# Side-chain substitutions in a nanobody against a Proteus monooxygenase

The target, an antibiotic biosynthesis monooxygenase from Proteus: MIKVIAEDFIKSGSIETVLPLYQELVKASQQEALCISYDLFVDEKDPGHFIFIESWPNKEALDIHCNSEHFRRIIPMIKQYTKAESKITLVNSVFDKNID

The starting binder, a nanobody (VHH): EVQLVESGGGLVQPGRSLTLSCAASGFTVSDYIMTWYRQAPGKQRELVAFIYGEDIYYADSVKGRFTISRDNAKNSIYLQMNSLRPEDTALYYCAAASSFRFWYFGGGDYWGQGTQVTVSS

In silico complex, binder last:
Amino acid sequence: MIKVIAEDFIKSGSIETVLPLYQELVKASQQEALCISYDLFVDEKDPGHFIFIESWPNKEALDIHCNSEHFRRIIPMIKQYTKAESKITLVNSVFDKNID
Amino acid sequence: EVQLVESGGGLVQPGRSLTLSCAASGFTVSDYIMTWYRQAPGKQRELVAFIYGEDIYYADSVKGRFTISRDNAKNSIYLQMNSLRPEDTALYYCAAASSFRFWYFGGGDYWGQGTQVTVSS
């Protein structure tokens, strides 16, 4: 299982423009057969700092997600409104190790 | 060895046109997501356009003025820039990504050094 932390930094004047795009992206991503979870949060101290917390079974499922119609359409549209490059981190649990 | 080499930049007056070229070696451009980015001094890198298979994307700021194209025989992509404005002034790079995951995470697997476009009277 892969956890993804994806952070977007949106220009303060563009937050209202990106919210419908984010909403569509989240809904469509949650419907992917391989999506374990896909949720969007905002930094309590910075309304332009959006944080995705995602779970996928493996990197192949993440590749399918990135090649999806909704990803390929919506992500480039959101990138127009960023004030800094996105920060994406693949993370592992520190205390849980799942070996099959 | 992989290389991407941009050319065709220069100084032009507002309203004029330029064509940028990006010549690739070491891989086949039709197999990759080929992207034009630009970066003005003090600003972050901006997505301009990409081409992958038959899919083409343009940023709203350039839609209708810029055209991306691919020539498989020359293993090259182009950016035709019409009706140039001072705000189009930037260093333009091409990049190649083998998948949309790599495109999203880092923008591309391979990068050119860029060609300068300056739009000024």
């Amino acid at each position: 299982m892969i956890k993804v932390i994806a952070e977007d930094f949106i220009k303060s004047g563009s937050i209202e423009t990106v919210l419908p795009l984010y909403q569509e992206l989240v809904k469509a991503s949650q419907q992917e057969a391989l999506c374990i979870s896909y949720d969007l949060f905002v930094d309590e101290k910075d309304p332009g700092h959006f944080i995705f917390i995602e779970s996928w079974p493996n990197k192949e499922a993440l590749d399918i997600h990135c090649n999806s119609e909704h990803f390929r359409r919506i992500i480039p549209m959101i990138k127009q409104y960023t004030k800094a490059e996105s920060k994406i981190t693949l993370v592992n649990s520190v205390f849980d190790k799942n070996i099959d | 060895e992989v290389q991407l080499v941009e050319s065709g930049g220069g100084l032009v007056q507002p309203g004029r046109s330029l064509t940028l070229s990006c010549a690739a070696s070491g891989f086949t451009v039709s197999d990759y997501i080929m992207t034009w980015y630009r970066q003005a001094p003090g600003k972050q890198r901006e997505l301009v356009a990409f081409i992958y298979g038959e899919d083409i994307y343009y940023a709203d700021s350039v839609k209708g003025r810029f055209t991306i194209s691919r020539d498989n025989a020359k293993n090259s992509i182009y950016l035709q820039m019409n009706s140039l404005r001072p705000e189009d002034t930037a260093l333009y790079y091409c990049a190649a990504a083998s998948s949309f995951r790599f495109w999203y995470f880092g923008g591309g697997d391979y990068w050119g050094q860029g060609t300068q476009v300056t739009v000024s009277s």

Residues are numbered sequentially along each chain, not by an antibody convention.

The site combines a helical surface, running from target Leu62 to Gln80, with the following loop and a strand bearing Ile88 and Leu90. The nanobody's third complementarity-determining region (CDR3) lies against the helical surface and the strand. CDR2 meets target Arg72, Pro76 and Gln80, while framework residues reach Gln80 and the loop.

Nothing here is measured in a laboratory: the structures and the effect of every substitution are computed predictions. Each candidate is made from the incumbent, the best design so far, and compared with it.

## Candidate 1: S99Y

Binder Ser99, in CDR3, only grazes target Asp63. Replacing it with tyrosine is predicted to weaken binding greatly. No reliable pose emerges, so the cause is uncertain, but a large ring may not fit where serine sits.

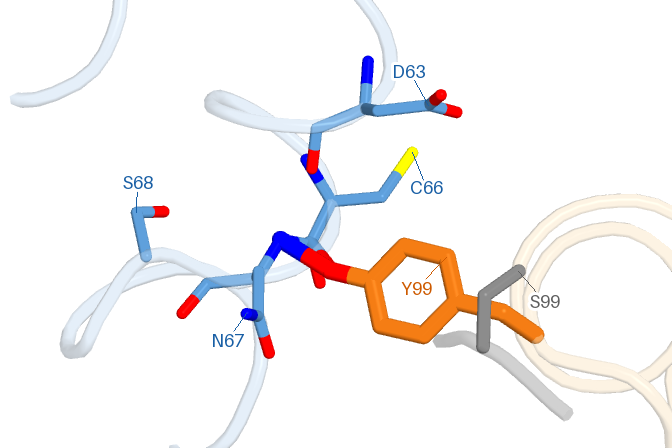
S99Y near target Asp63, Cys66 and Asn67, with the old side chain gray, the new one orange and target residues blue. Here and below, any dashes link polar atoms that lie close in one sampled model; the text counts only contacts that most of the models share.

## Candidate 2: Y104I

Isoleucine replaces CDR3 Tyr104, which rests against target Phe71, Ile75 and Ile88. The substitution is predicted to be strongly deleterious, and the binder can no longer be placed with confidence. Although isoleucine is hydrophobic, its short, branched shape probably cannot stand in for the ring.

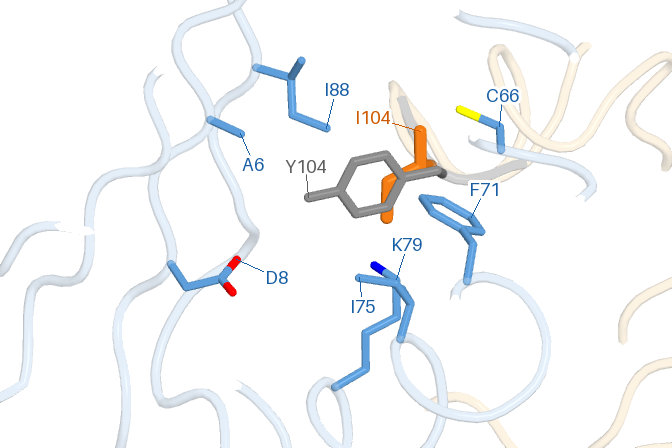
Y104I among target Phe71, Ile75 and Ile88.

## Candidate 3: F100L

Phe100 of CDR3, lying against target Cys66, Asn67 and Arg72, becomes leucine. Predicted binding falls sharply. There is no dependable pose to inspect, but leucine may cover too little of this helical surface.

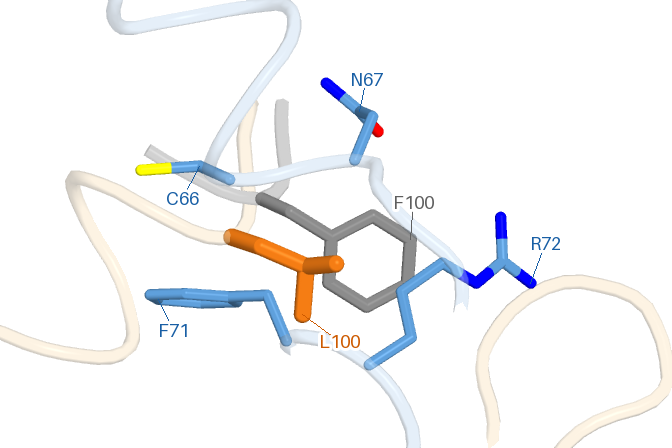
F100L beside target Cys66, Asn67, Phe71 and Arg72.

## Candidate 4: Y104F

Phenylalanine removes the hydroxyl of binder Tyr104 and keeps the ring that meets target Phe71, Ile75 and Ile88. This is predicted to weaken binding severely, leaving the pose unresolved. The hydroxyl appears to matter, although the starting contacts do not show why.

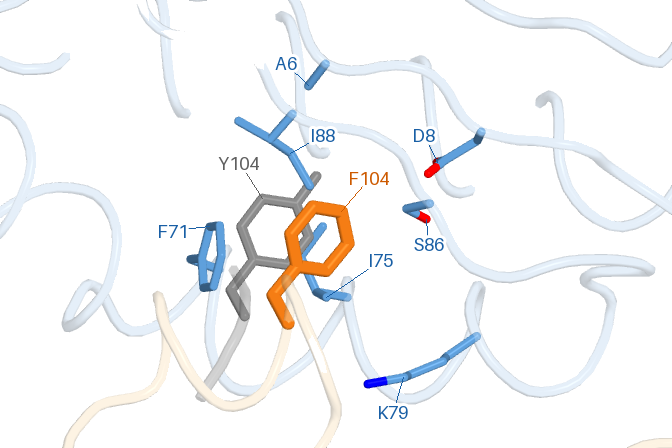
Y104F with target Asp8, Phe71, Ile75 and Ile88.

## Candidate 5: Y104R

Binder Tyr104 next becomes arginine, exchanging the ring beside target Phe71, Ile75 and Ile88 for a flexible, charged chain. The predicted effect is strongly deleterious, and no trustworthy complex results. Burying a charge among these nonpolar groups is likely to be costly.

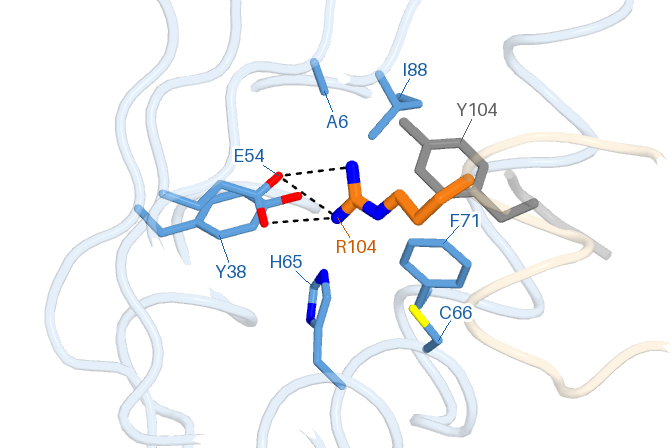
Y104R with target Tyr38, Glu54, Phe71 and Ile88.

## Candidate 6: W103F

CDR3 Trp103 lies on target Pro76 and Lys79. Phenylalanine in its place is predicted to weaken binding greatly. The binder's placement becomes uncertain, perhaps because a single ring cannot span both the proline and the lysine as the indole does.

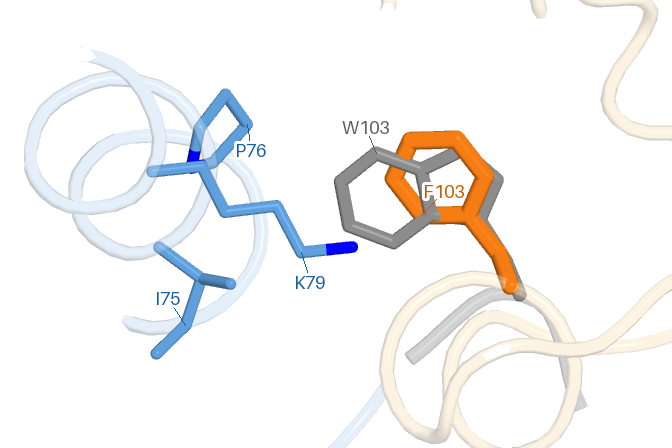
W103F near target Ile75, Pro76 and Lys79.

## Candidate 7: F100W

Tryptophan replaces binder Phe100 against target Cys66, Asn67 and Arg72. The substitution is predicted to strengthen binding, and this candidate becomes the incumbent. Trp100 touches the same residues, so new partners do not explain the gain. The order of tryptophan over phenylalanine over leucine suggests that this patch rewards a broad aromatic face.

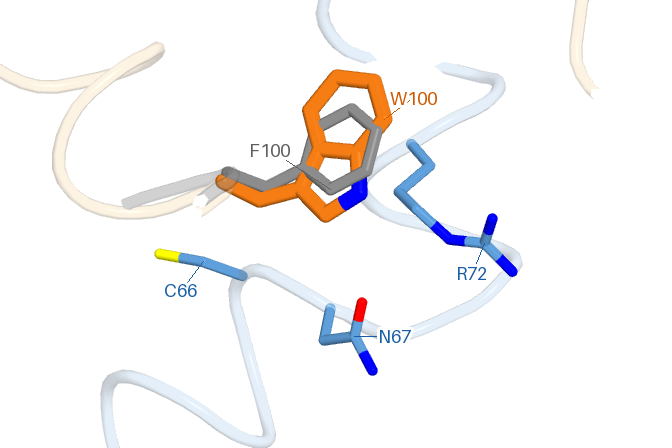
F100W against target Cys66, Asn67 and Arg72.

## Candidate 8: F105V

CDR3 Phe105, which contacts target Leu62, Ile88 and Leu90, is shortened to valine. This is predicted to be beneficial and is carried forward with F100W.

Val105 lies along target Ser86, Lys87 and Ile88, and neighboring contacts change. Binder Tyr104 now hydrogen-bonds to target Asp8 and, through its backbone, to Lys79. Binder Arg101 trades packing against target Asp63 for Ile88 while keeping its salt bridge to Asp63, and framework Gln44 releases target Ala84. The smaller side chain plausibly lets CDR3 settle more snugly against the strand.

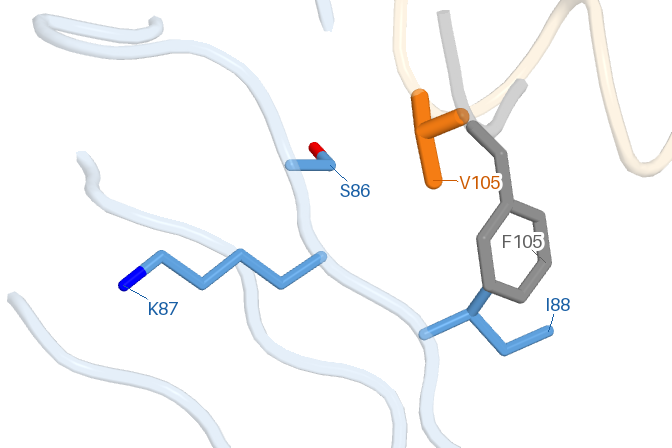
F105V beside target Ser86, Lys87 and Ile88, with the old binder overlaid on the new pose.

## Candidate 9: V105L

Leucine adds a carbon to binder Val105, the neighbor of target Ser86, Lys87 and Ile88. Binding is predicted to weaken, so valine stays. Leu105 retains only Ile88, and binder Tyr104 loses its hydrogen bonds to target Asp8 and Lys79. The extra length seems to undo the preceding rearrangement.

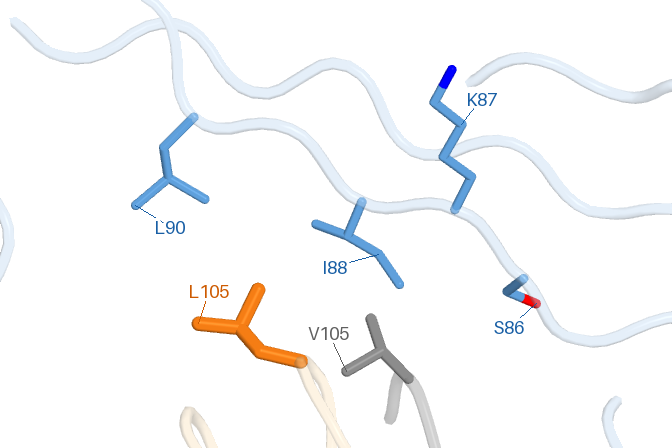
V105L with target Ser86, Lys87, Ile88 and Leu90.

## Candidate 10: G106H

CDR3 Gly106, in marginal contact with target Glu85, becomes histidine. The change is predicted to be neutral and is not kept. His106 finds no lasting partner. Framework Gln44 and Arg45 gain packing against the target loop, while binder Arg101 approaches the like-charged target Lys59 and binder Tyr104 loses its bonds to target Asp8 and Lys79. These shifts may offset one another; evidently those hydrogen bonds alone do not decide the outcome.

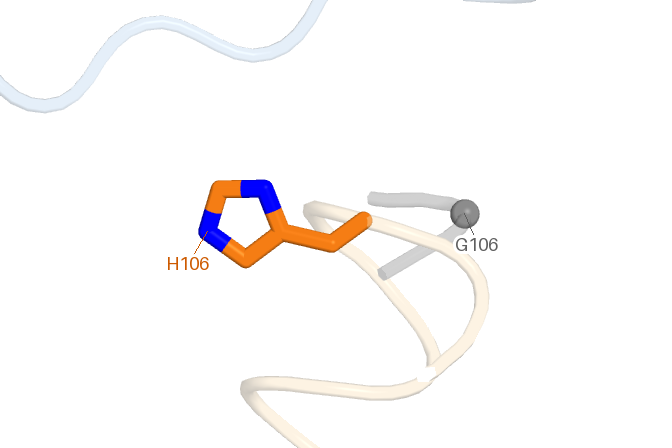
G106H with the old binder overlaid on the new pose and no target residue near enough to draw.

## Candidate 11: Y57K

In CDR2, Tyr57 rests on target Pro76 and hydrogen-bonds to its backbone and to target Gln80. Lysine here is predicted to be strongly deleterious. Lys57 merely brushes target Arg72, Arg73 and Pro76. The likely cost is the loss of a flat ring against proline, possibly compounded by positive charge near the arginines.

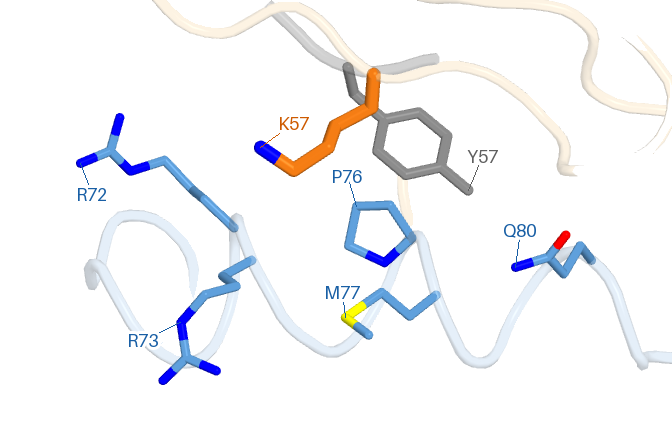
Y57K near target Arg72, Arg73, Pro76 and Gln80.

## Candidate 12: Y104V

In the incumbent, binder Tyr104 occupies a pocket formed by target Ala6, Asp8, Phe71, Ile75, Ser86 and Ile88. Substituting valine is predicted to weaken binding drastically, and no credible pose remains. Valine is presumably too short to fill the pocket, and its side chain cannot hydrogen-bond to Asp8.

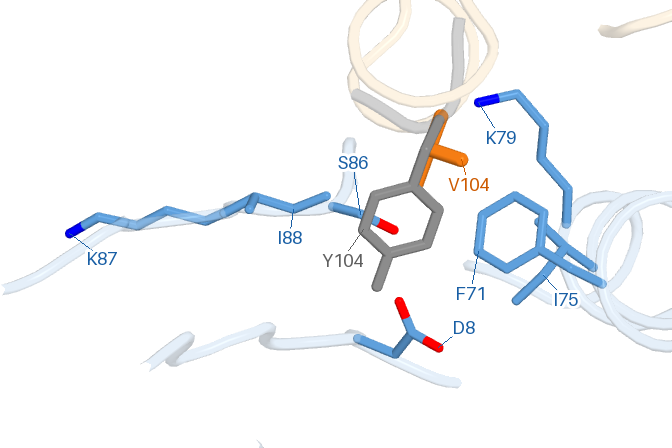
Y104V among target Asp8, Phe71, Ile75 and Ile88.

## Candidate 13: Y104W

Tryptophan puts a larger ring system in place of binder Tyr104, the hydrogen-bond partner of target Asp8. A large loss of binding is predicted. Trp104 keeps most of the packing and the backbone bond to target Lys79, but has no contact with Asp8. Aromatic bulk apparently cannot replace a suitably placed hydroxyl.

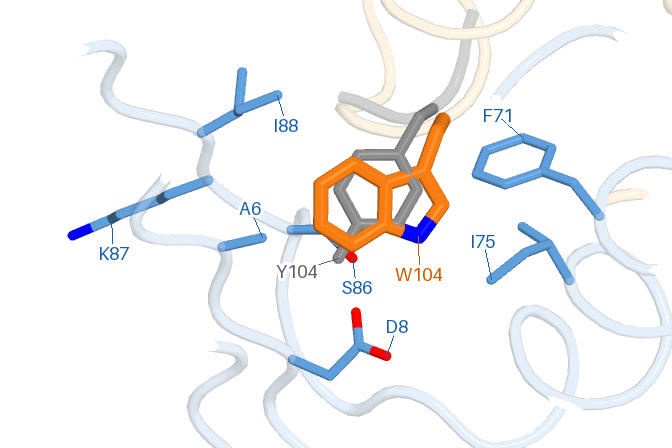
Y104W with target Ala6, Asp8, Phe71, Ile75 and Ile88.

## Candidate 14: R101Y

CDR3 Arg101 lies along target Leu62, Cys66 and Ile88 and forms a salt bridge with Asp63. Changing it to tyrosine is predicted to be highly deleterious. Tyr101 still meets Cys66 and Ile88 but loses Leu62 and the salt bridge. Binder Trp100 also loses a hydrogen bond to target Asn67, and binder Val105 leaves target Ser86 and Lys87. Arginine probably suits this position because it combines a nonpolar stem with a charged tip.

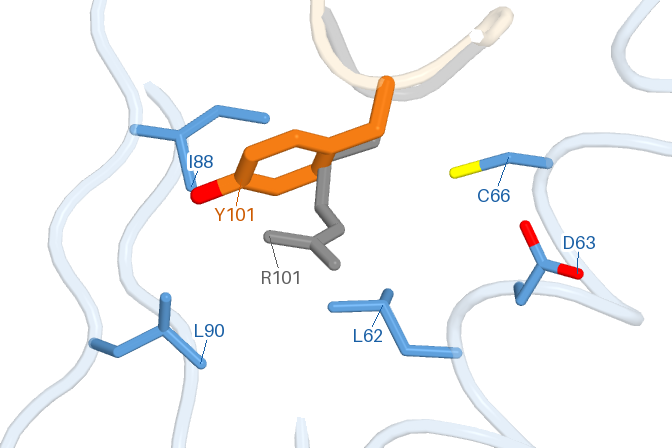
R101Y beside target Leu62, Asp63, Cys66 and Ile88.

## Candidate 15: Y52K+Y57F

Two CDR2 residues change together. Tyr52, now only skimming target Asn67, becomes lysine, and Tyr57, which engages target Pro76 and Gln80, becomes phenylalanine. The pair is predicted to strengthen binding and joins F100W+F105V in the incumbent.

Lys52 has no persistent target contact. Phe57 gives up tyrosine's hydrogen bonds and sits against target Pro76 and Met77. In the framework, Asp60 gains a hydrogen bond to target Tyr81, and Gln44 moves its bond from the backbone of target Thr82 to that of Lys83. Taken with Y57K, this suggests that the ring matters more than the hydroxyl at position 57, but neither substitution is tested alone, so the gain belongs to the pair.

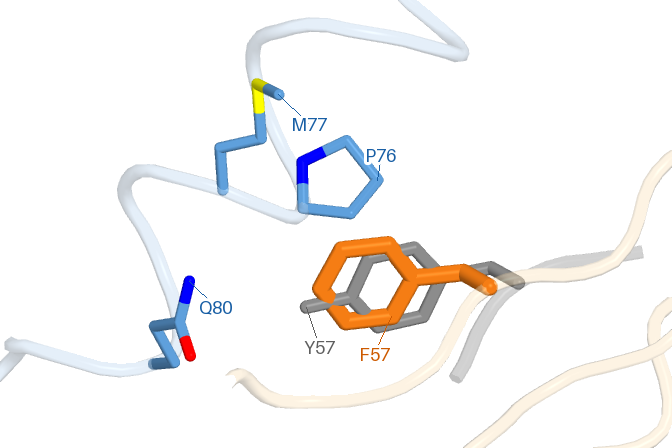
Y57F with target Pro76, Met77 and Gln80.

## Candidate 16: Y104H

Histidine, a smaller polar ring, replaces binder Tyr104 in the pocket containing target Asp8. Binding is predicted to be much weaker. His104 retains target Phe71, Ile75 and its backbone bond to Lys79, but loses Ala6, Asp8, Ser86 and Ile88. It can form hydrogen bonds, yet seems to lack tyrosine's reach.

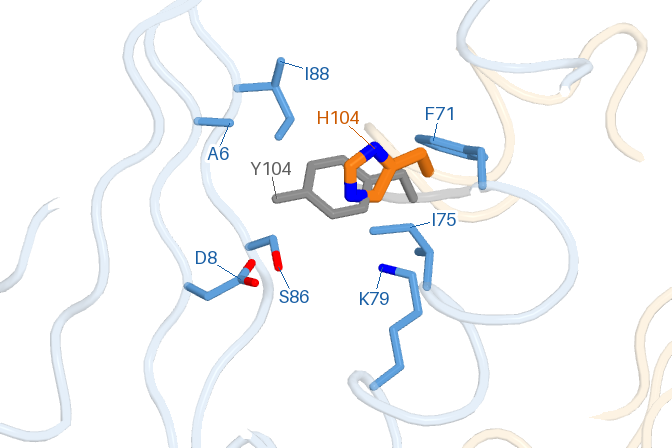
Y104H among target Asp8, Phe71, Ile75 and Lys79.

## Candidate 17: G53D+V105L

CDR2 Gly53, which has no stable target partner, becomes aspartate, while binder Val105, on target Ser86, Lys87 and Ile88, becomes leucine. The combination is predicted to be deleterious. Asp53 remains unengaged, and Leu105 again holds only Ile88. The resemblance to candidate 9 points to leucine as the likely cause.

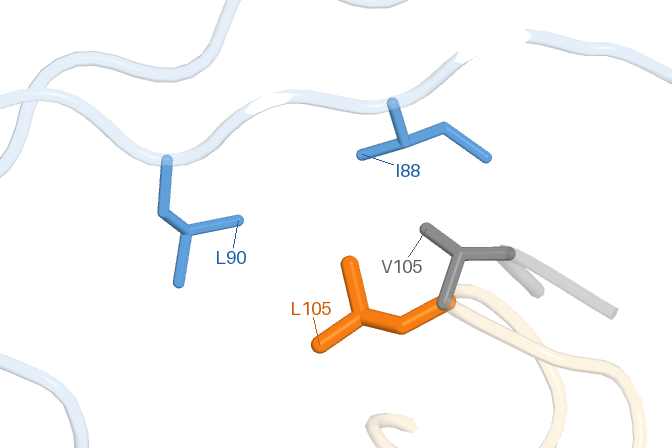
V105L near target Ile88 and Leu90, with the old binder overlaid on the new pose.

## Candidate 18: G53D

Aspartate now replaces binder Gly53 alone, at a position without a regular target contact. Predicted binding is essentially unchanged, and the incumbent stands. Asp53 gains no partner, supporting the inference that V105L causes the previous candidate's loss.

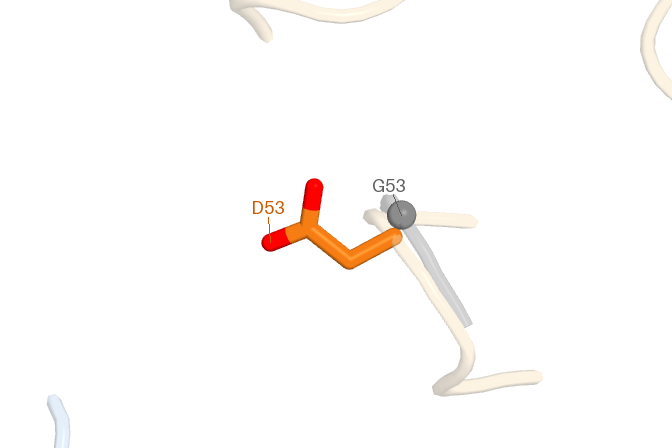
G53D, with no target residue close enough to show.

## Candidate 19: V105F

Binder Val105, still beside target Ser86, Lys87 and Ile88, returns to phenylalanine. This is predicted to weaken binding greatly. The ring again reaches target Leu62, Ile88 and Leu90, but binder Arg101 loses target Ile88, and binder Tyr104 loses target Ala6 and its bond to Asp8. Bulk at position 105 appears to come at its neighbors' expense.

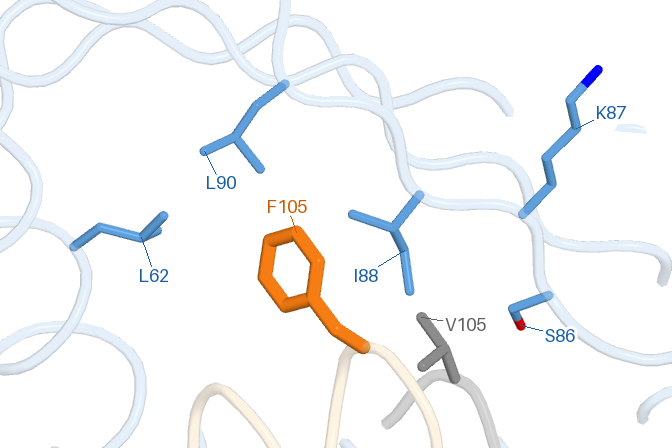
V105F with target Leu62, Ser86, Lys87, Ile88 and Leu90.

## The final design: Y52K+Y57F+F100W+F105V

Candidate 15 is the best of the series and is predicted to bind far more strongly than the starting nanobody.

Its sequence: EVQLVESGGGLVQPGRSLTLSCAASGFTVSDYIMTWYRQAPGKQRELVAFIKGEDIFYADSVKGRFTISRDNAKNSIYLQMNSLRPEDTALYYCAAASSWRFWYVGGGDYWGQGTQVTVSS

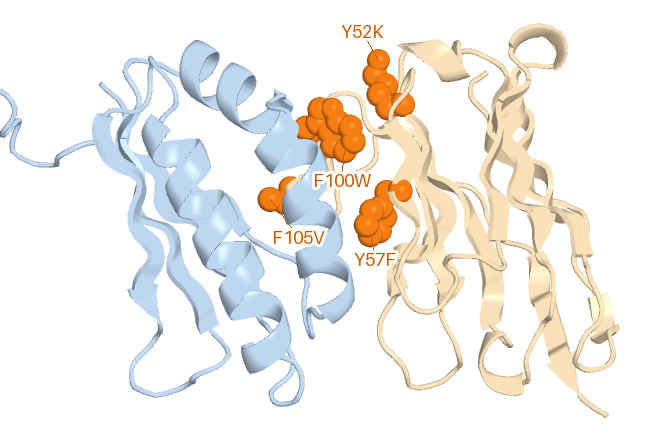
The final complex, with the target pale blue, the binder pale orange and the Y52K+Y57F+F100W+F105V side chains as orange spheres.

## What this target wants from a binder

The predictions favor an interface carried by CDR3, with a distinct side chain at each position. Binder position 100 prefers a broad aromatic face against target Cys66, Asn67, Phe71 and Arg72. Binder Arg101 supplies both packing and a charge partner for target Asp63, and binder Trp103 covers target Pro76 and Lys79. At position 104, tyrosine far surpasses every alternative tried, probably because its ring fills the pocket while its hydroxyl reaches target Asp8. Position 105 favors compact valine against the target strand.

Outside CDR3, the predictions favor an aromatic ring at binder position 57 over target Pro76. The modelled interface also retains salt bridges from binder Asp55 to target Arg72 and from binder Arg45 to target Glu85, along with hydrogen bonds from framework Gln44 and Asp60.

The binder changes to avoid, on these predictions, are tyrosine at 99, larger residues at 105, smaller ones at 100 or 103, lysine at 57, and replacement of Arg101 or Tyr104. Aspartate at 53 and histidine at 106 find no target partner and offer no expected gain.